# Side-chain requirements of a minibinder against the flagellar chaperone FliS

The target was FliS from Gammaproteobacteria, a secretion chaperone that keeps flagellin from polymerizing before export.

Target sequence: MNQAALKQYQAVGVQGGVTDASPHQLIGMLLTGALDRIASARGAATRGDVQRKGELLSRSIAIIDNLRASLDREKGGEIAANLSDLYDYMEQRLVEANLSADVEILDEVSALLLQIRAGWESIPAEYRSLQS

The site lay across the target's helices and an adjoining loop, and offered both hydrophobic and charged surface. The starting design, a 94-residue minibinder, faced it with its second and third helices.

Starting binder sequence: SDDWTKEEWKKALKEFEEYIDEKYDKFMKIYKKKKNPSEDLKDRLKDAKEAYKMGKGFIKAIENGVPVPKKEFLKFKKTIELLLEAFIDFAEDN

Structure prediction before any mutation:
């Protein structure tokens, strides 16, 4: 997460009477959105709805790519680099799942996203400020 | 710098506001047709309301002079767009 961008979001939340949703909340919602679309794609695959599966997987890839692009490799160091590689891996696996009808790949990516979300949501508030 | 002119900012903010109004209205139309929304769909309603409020508030803050670089606006805009589309997809499928 870009530290300057995080601070600007916090300033907007304070100044405008805007909802106080933080950039931390935005990342959590993106992780949930990707998980939702993968779960829906799994259901579509089970029903034989190949078109809906493809649409949902492409849209989940877009979310994961947005999460990857939001990482600050300069300030996040090894952790941001490792997350970037993991997101890239997940994107590759979802492309493969779209081609192969293998729903176990979807379960693999969902499990990884759940781990990332759990880690993200467990960050103490004082560390969230440091990320800002 | 690479920042927009005042008129370009005005146009970009108007287009973003029209987009989020449209997508939020679409989500709400789908949601209101559900007779027994699941707990997950109710959670997505809360998330859609928050994302919409964040989008509208960000627009208002920039209109009131909060200095936001173009690149940061475009990143925020993309995030809100992805979220609202994901909420619509979820509501359509559940």
């Amino acid at each position: 997460m870009n530290q300057a961008a995080l601070k600007q979001y916090q300033a907007v939340g304070v100044q405008g009477g805007v909802t106080d949703a933080s950039p931390h909340q935005l990342i959590g919602m993106l992780l949930t959105g990707a998980l939702d679309r993968i779960a829906s794609a799994r259901g579509a695959a089970t029903r034989g709805d190949v078109q809906r599966k493809g649409e949902l997987l492409s849209r989940s890839i877009a979310i994961i790519d947005n999460l990857r692009a939001s990482l600050d490799r300069e300030k996040g160091g090894e952790i941001a680099a490792n997350l970037s590689d993991l997101y890239d891996y997940m994107e590759q696996r979802l492309v493969e799942a779209n081609l192969s009808a293998d729903v176990e790949i979807l379960d693999e990516v969902s499990a990884l996203l759940l781990q990332i979300r759990a880690g993200w949501e467990s960050i103490p508030a004082e560390y969230r400020s440091l990320q800002s | 710098s690479d920042d927009w002119t005042k008129e370009e900012w005005k146009k970009a903010l108007k287009e973003f506001e029209e987009y989020i109004d449209e997508k939020y209205d679409k989500f709400m139309k789908i949601y209101k047709k559900k007779k027994n929304p699941s707990e997950d769909l109710k959670d997505r309603l809360k998330d859609a309301k928050e994302a919409y409020k964040m989008g509208k508030g960000f627009i208002k803050a920039i209109e009131n002079g909060v200095p936001v670089p173009k690149k940061e606006f475009l990143k925020f805009k993309k995030t809100i767009e992805l979220l609202l589309e994901a909420f619509i997809d979820f509501a359509e499928d559940n």

All structures and binding outcomes described here were predicted in silico, and none was measured. Each variant introduced one or more swaps into the reference, meaning the best design up to that point, and was compared with it.

## 1. F58V

The swap F58V, in the binder's second helix, decreased predicted affinity. Phe58 had rested against target Tyr9, whereas the valine variant could not be placed reliably on the target. Valine is shorter and, being β-branched, less suited to a helix, so either reduced reach or a less stable helix may have contributed.

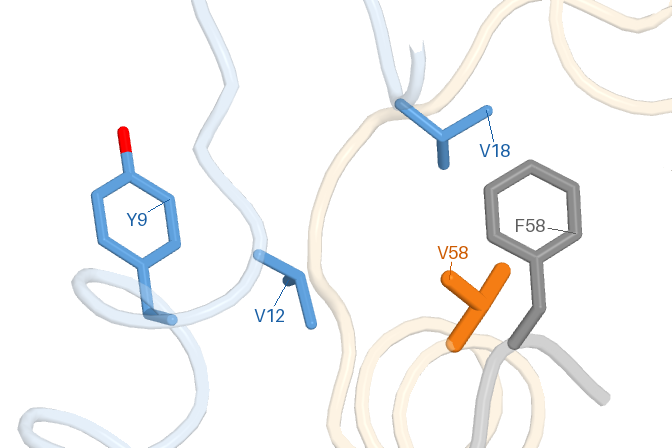
F58V is shown with the old side chain in gray, the new one in orange and target Tyr9, Val12 and Val18 in blue. Throughout, dashed lines are the polar contacts of just the one model drawn; the text counts only contacts that most of the models share.

## 2. E72M

With E72M, in the third helix, the modelled interaction became much weaker. Binder Glu72 had made no persistent contact with the target, yet its replacement left the complex without a dependable arrangement. The contacts did not explain this loss.

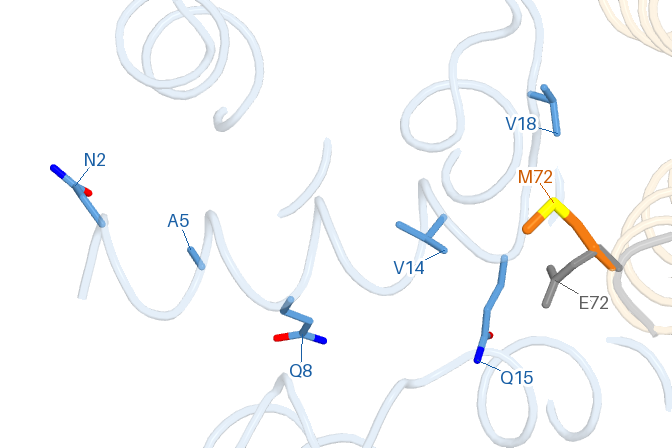
E72M is shown with target Asn2, Ala5, Gln8, Val14, Gln15 and Val18.

## 3. W4F+T79I

Predicted affinity increased with W4F+T79I, and this variant became the reference. Binder position 4, in a loop, had no lasting target contact as either tryptophan or phenylalanine. In the third helix, Ile79 lay against target Leu26 and Leu30, as Thr79 had, and the binder settled into a different position.

Exchanging a hydroxyl-bearing side chain for a larger hydrocarbon plausibly suited those leucines. Neither swap was tested alone, however, so the gain belonged to the pair.

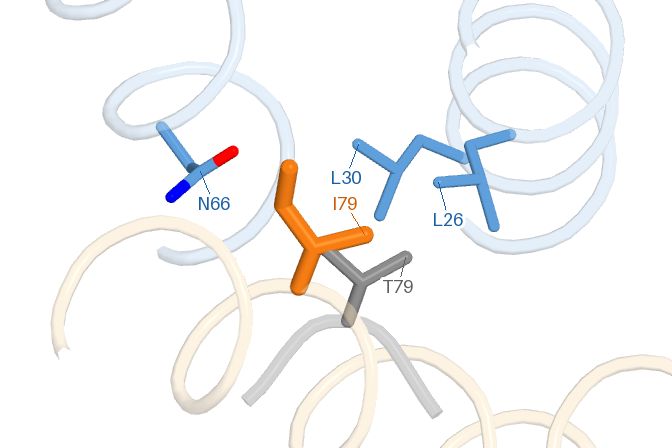
T79I is shown with target Leu26, Leu30 and Asn66.

## 4. G57F+P67I

Combining G57F+P67I weakened the modelled interaction greatly. Neither binder Gly57, in the second helix, nor Pro67, in a loop, had engaged the target consistently, and the variant had no well-defined placement. A phenyl ring may not have fitted the space around a glycine, or the loop may have needed proline's rigidity.

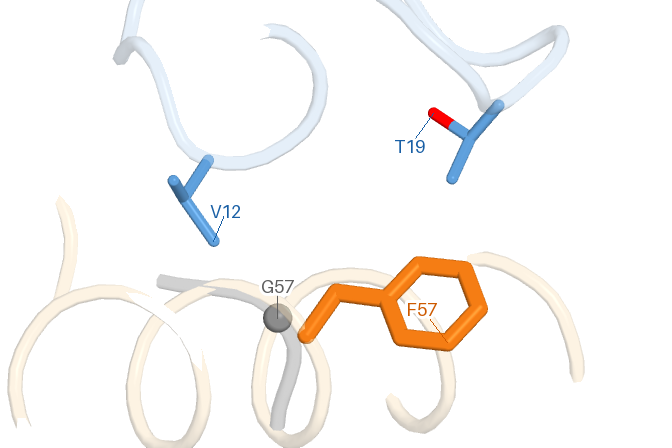
G57F is shown with target Val12 and Thr19.

## 5. D89Q+F90H

The swaps D89Q+F90H, late in the third helix, caused a large decrease in predicted affinity. Binder Asp89 had formed salt bridges with target Arg37, Arg52 and Arg59, while Phe90 had leaned on target Asp36. No reliable complex emerged after the swaps. Glutamine can form hydrogen bonds but cannot offset the charge of an arginine cluster, which offered a likely explanation, although the smaller, more polar histidine could also have mattered.

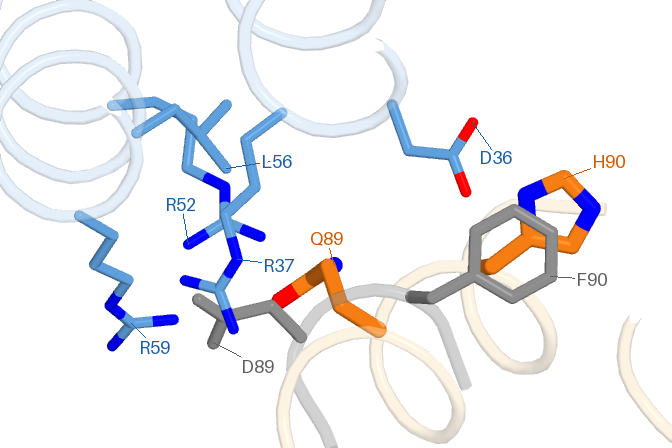
D89Q+F90H is shown with target Asp36, Arg37, Arg52, Leu56 and Arg59.

## 6. L82K

L82K made the modelled interaction far weaker. From the third helix, binder Leu82 had nestled among target Leu30, Ala62, Ile63 and Asn66, and with lysine the binder's placement became uncertain. In the earlier arrangement, lysine would have brought a charge into a largely nonpolar patch, probably shedding water with no acidic partner to compensate.

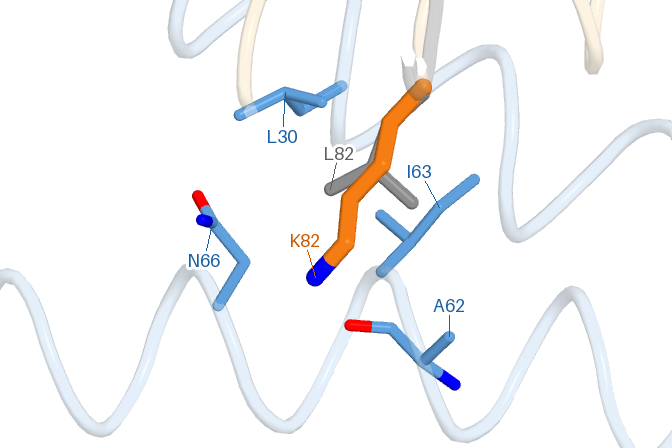
L82K, superimposed on the earlier design's pose, is shown with target Leu30, Ala62, Ile63 and Asn66.

## 7. K53G

Predicted affinity decreased when K53G was introduced into the second helix. Binder Lys53 had touched target Thr19 in the starting design but had no stable partner in the current reference. Gly53 only grazed target Val18 and Thr19, and the binder moved on the site. The cost may have come from glycine's flexibility, which tends to destabilize helices.

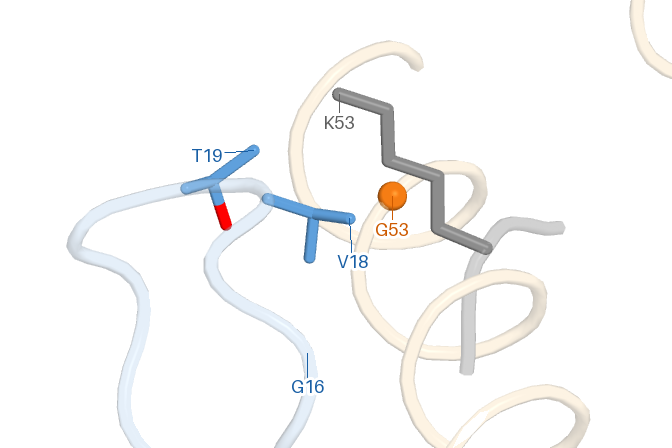
K53G is shown with target Gly16, Val18 and Thr19.

## 8. K53N+L83Y

The variant K53N+L83Y showed a much weaker modelled interaction. Binder Lys53 had no steady contact to lose, but Leu83, in the third helix, had sat against target Met29 and Leu30. The new complex was poorly defined. Tyrosine may have been too bulky and polar for that surface, though its effect could not be separated from that of asparagine, a poor helix former.

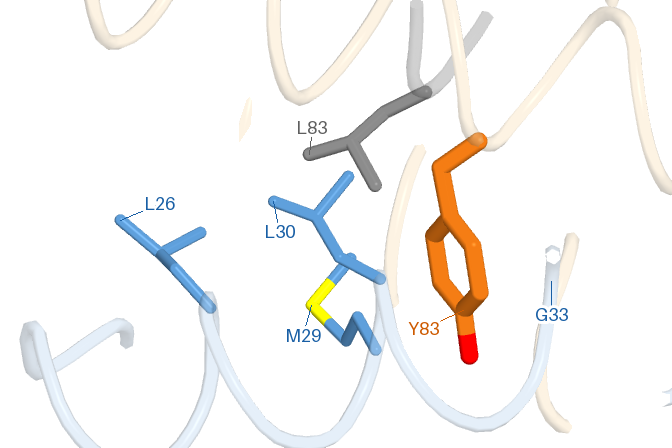
L83Y is shown with target Leu26, Met29, Leu30 and Gly33.

## 9. D47Y+A86E

With D47Y+A86E, predicted affinity decreased sharply. Binder Asp47, in the second helix, had lain against target Met29, and Ala86, in the third, had lightly brushed target Gly33, Arg37 and Ile63. The variant found no convincing position on the target. Both swaps enlarged side chains facing the site, so crowding at either was a reasonable inference.

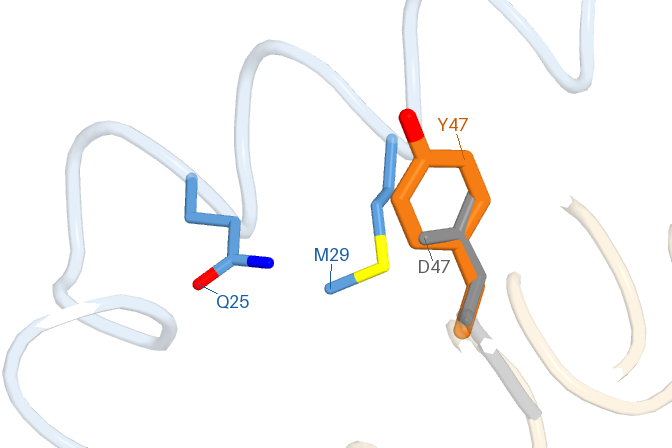
D47Y, superimposed on the earlier design's pose, is shown with target Gln25 and Met29.

## 10. F58K

With F58K, in the second helix, the modelled interaction became much stronger, and the swap joined W4F+T79I in the reference. Binder Phe58 had by then lost its steady contact with target Tyr9, and Lys58 made only glancing contact with target Gly13 and Val14.

Such light contact did not account for so large a gain. Lysine may have relieved an exposed hydrophobic position while supporting the helix, whereas valine would have offered neither benefit. The two swaps were, however, made in different references.

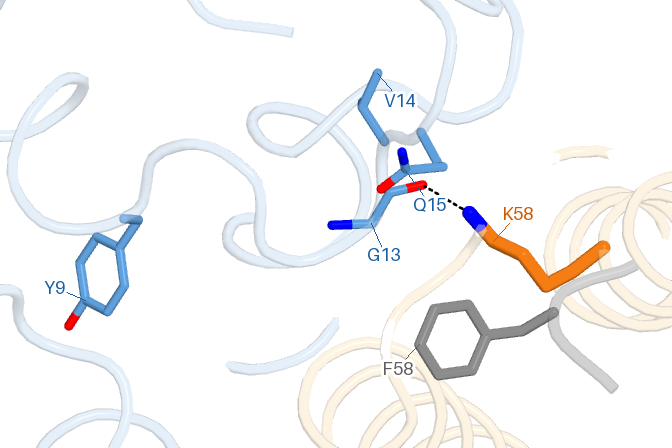
F58K is shown with target Tyr9, Gly13, Val14 and Gln15.

## 11. F4Y+E85D

F4Y+E85D decreased predicted affinity. Binder position 4 still had no regular target partner, and Asp85, in the third helix, retained the backbone hydrogen bond that Glu85 had made to target Arg37. The unchanged contacts gave no indication of which swap was responsible.

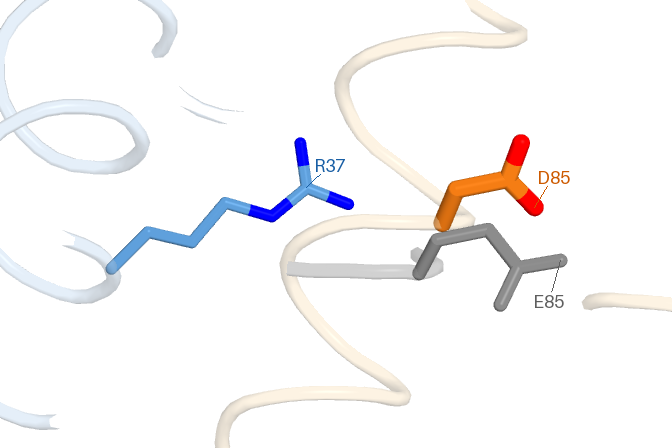
E85D, from the paired variant, is shown with target Arg37.

## 12. E85D

On its own, E85D also weakened the modelled interaction, so a loss did not require F4Y. The hydrogen bond to target Arg37 again persisted, as was reasonable for a backbone contact. Aspartate keeps glutamate's charge but is shorter and less favorable in a helix, and either property might have accounted for the difference.

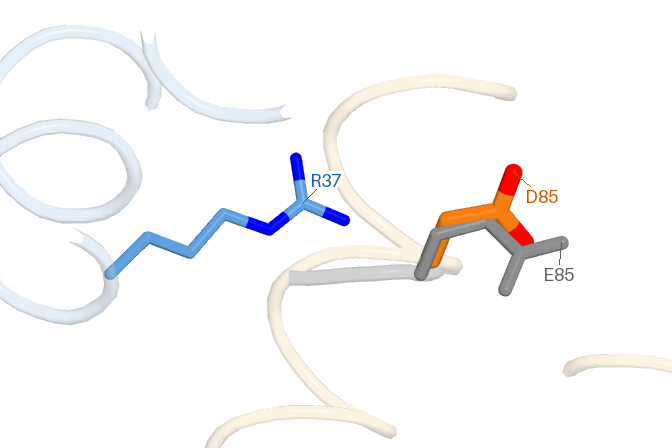
E85D is shown with target Arg37.

## 13. F76H

The third-helix swap F76H led to a decrease in predicted affinity. Binder Phe76 had pressed against target Leu26, which His76 scarcely reached. The binder also shifted, and its Met54 lost contact with target Met29. The larger, nonpolar ring therefore seemed both to cover the leucine and to help hold the second helix against the site.

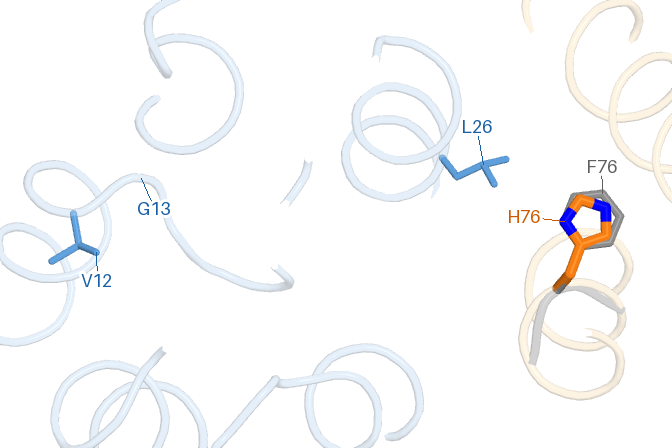
F76H is shown with target Val12, Gly13 and Leu26.

## 14. R44K

R44K, in the second helix, left the modelled interaction far weaker. Binder Lys44 kept the salt bridge that Arg44 had formed with target Asp36, but elsewhere binder Asp93 lost contact with target Ser40. Positive charge alone was evidently insufficient. Arginine's longer reach and planar guanidinium group may have fixed a geometry that lysine could not, although the contact changes were modest for so large a loss.

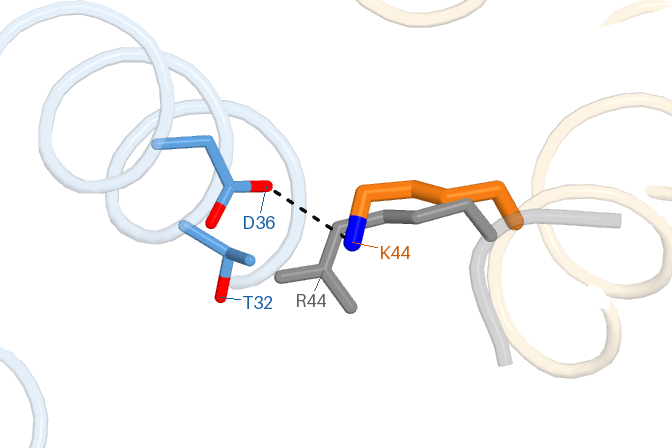
R44K is shown with target Thr32 and Asp36.

## 15. D47W+D89Q

For D47W+D89Q, predicted affinity decreased steeply. Binder Asp47 had adjoined target Met29, and Asp89 had bridged target Arg37, Arg52 and Arg59 while touching Leu56. The variant yielded no trustworthy arrangement. Both an aromatic residue at position 47 and a neutral one at 89 had appeared in earlier large losses, but always with another swap, so their shares remained unresolved.

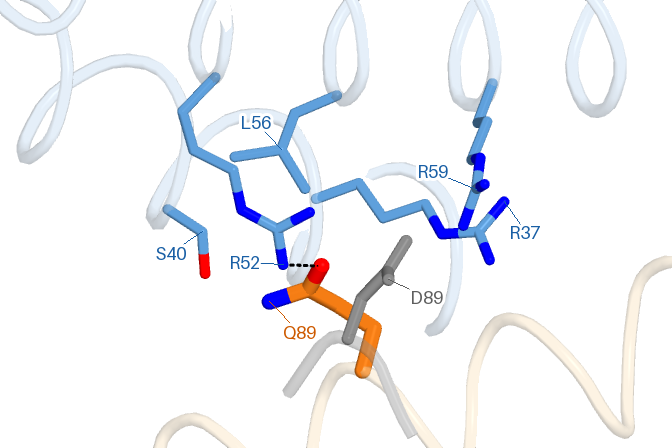
D89Q is shown with target Arg37, Ser40, Arg52, Leu56 and Arg59.

## 16. L83F+D89R

The third-helix pair L83F+D89R greatly weakened the modelled interaction. Binder Leu83 had covered target Met29 and Leu30, and Asp89 had paired with the target's arginine cluster; afterwards, the binder could not be positioned with confidence. Repulsion between the new arginine and that cluster was a probable cause, and the rigid phenylalanine ring may also have fitted poorly.

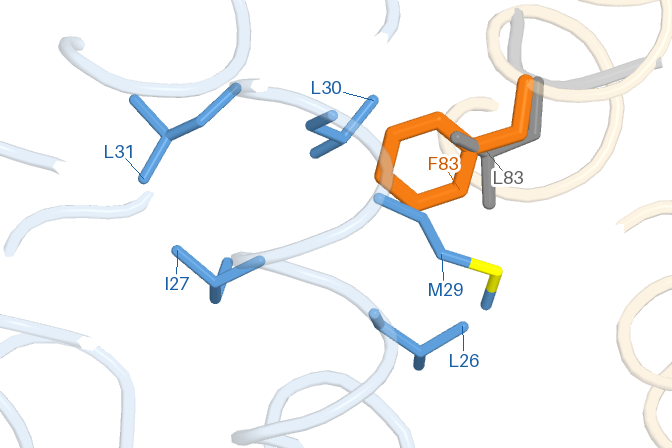
L83F, superimposed on the earlier design's pose, is shown with target Leu26, Ile27, Met29, Leu30 and Leu31.

## 17. I80V

Predicted affinity decreased with I80V, in the third helix. Binder Ile80 had just reached target Leu26, whereas Val80, one carbon smaller, kept no consistent target contact. Trimming this side chain may have loosened the edge of the hydrophobic interface or the binder's own core.

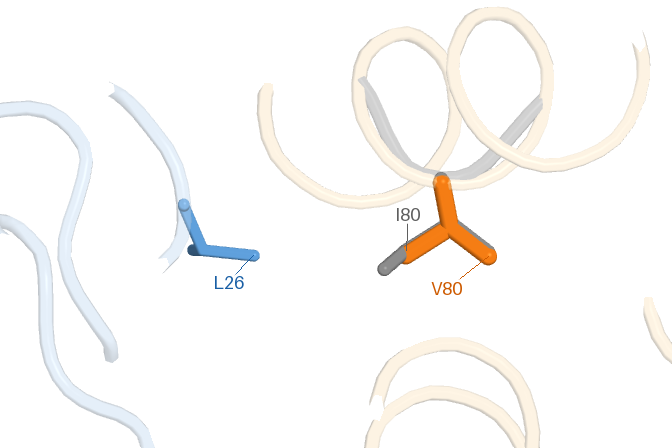
I80V is shown with target Leu26.

## 18. A61D

A61D, in the second helix, strengthened the modelled interaction and was retained. Binder Ala61 had no persistent target contact in the reference. Asp61 fitted against target Gly17 and formed hydrogen bonds with target Thr19 and the backbone of Val18. A carboxylate can accept hydrogen bonds from hydroxyls and exposed backbone amides, which alanine cannot, so the gain probably came from anchoring the binder to this target loop.

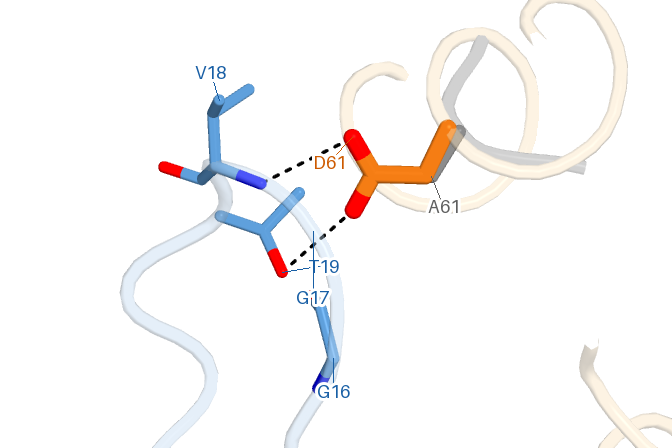
A61D is shown with target Gly16, Gly17, Val18 and Thr19.

## The final design

The best design carried W4F+F58K+A61D+T79I. Its predicted affinity was far higher than that of the starting design, and its interface was modelled with confidence.

Final binder sequence: SDDFTKEEWKKALKEFEEYIDEKYDKFMKIYKKKKNPSEDLKDRLKDAKEAYKMGKGKIKDIENGVPVPKKEFLKFKKIIELLLEAFIDFAEDN

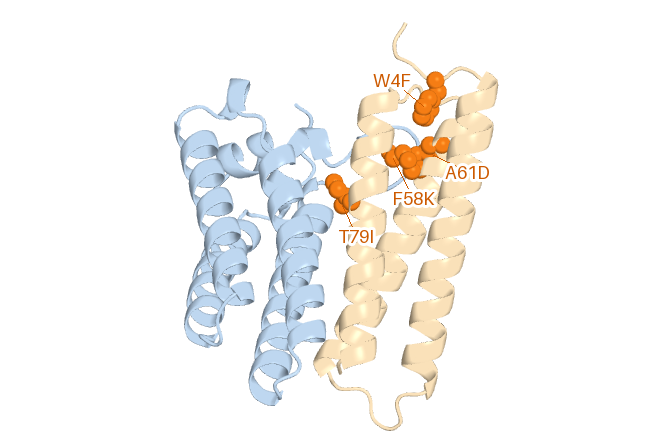
The whole final complex is shown with the target in pale blue, the binder in pale orange and the side chains that differ from the start as orange spheres.

## What FliS favored in a binder

The predictions favored a nonpolar face over target Leu26, Met29, Leu30 and Ile63. The binder supplied it through aliphatic Ile79, Leu82 and Leu83, with Met54 alongside. Phenylalanine was preferred to histidine at binder position 76, and isoleucine to valine at 80. Ile79 was favored in combination with Phe4, but was never assessed separately.

Around this face, the predictions favored complementary polar residues. Binder Asp89 met target Arg37, Arg52 and Arg59, binder Asp93 also paired with target Arg52, and binder Arg44 engaged target Asp36 in a role that lysine did not fill. Beside the target loop, the preferred binder residues were a hydrogen-bonding aspartate at 61 and, for less evident reasons, lysine at 58.

The predictions argued against lysine at binder position 82, glycine at 53, valine at 58, methionine at 72 and aspartate at 85. On the evidence of paired swaps only, they also disfavored removing the negative charge at 89 and adding bulk at 47, 57, 83 or 86. Positions with little direct contact still changed predicted affinity in both directions, so the absence of a contact did not make a residue safe to replace.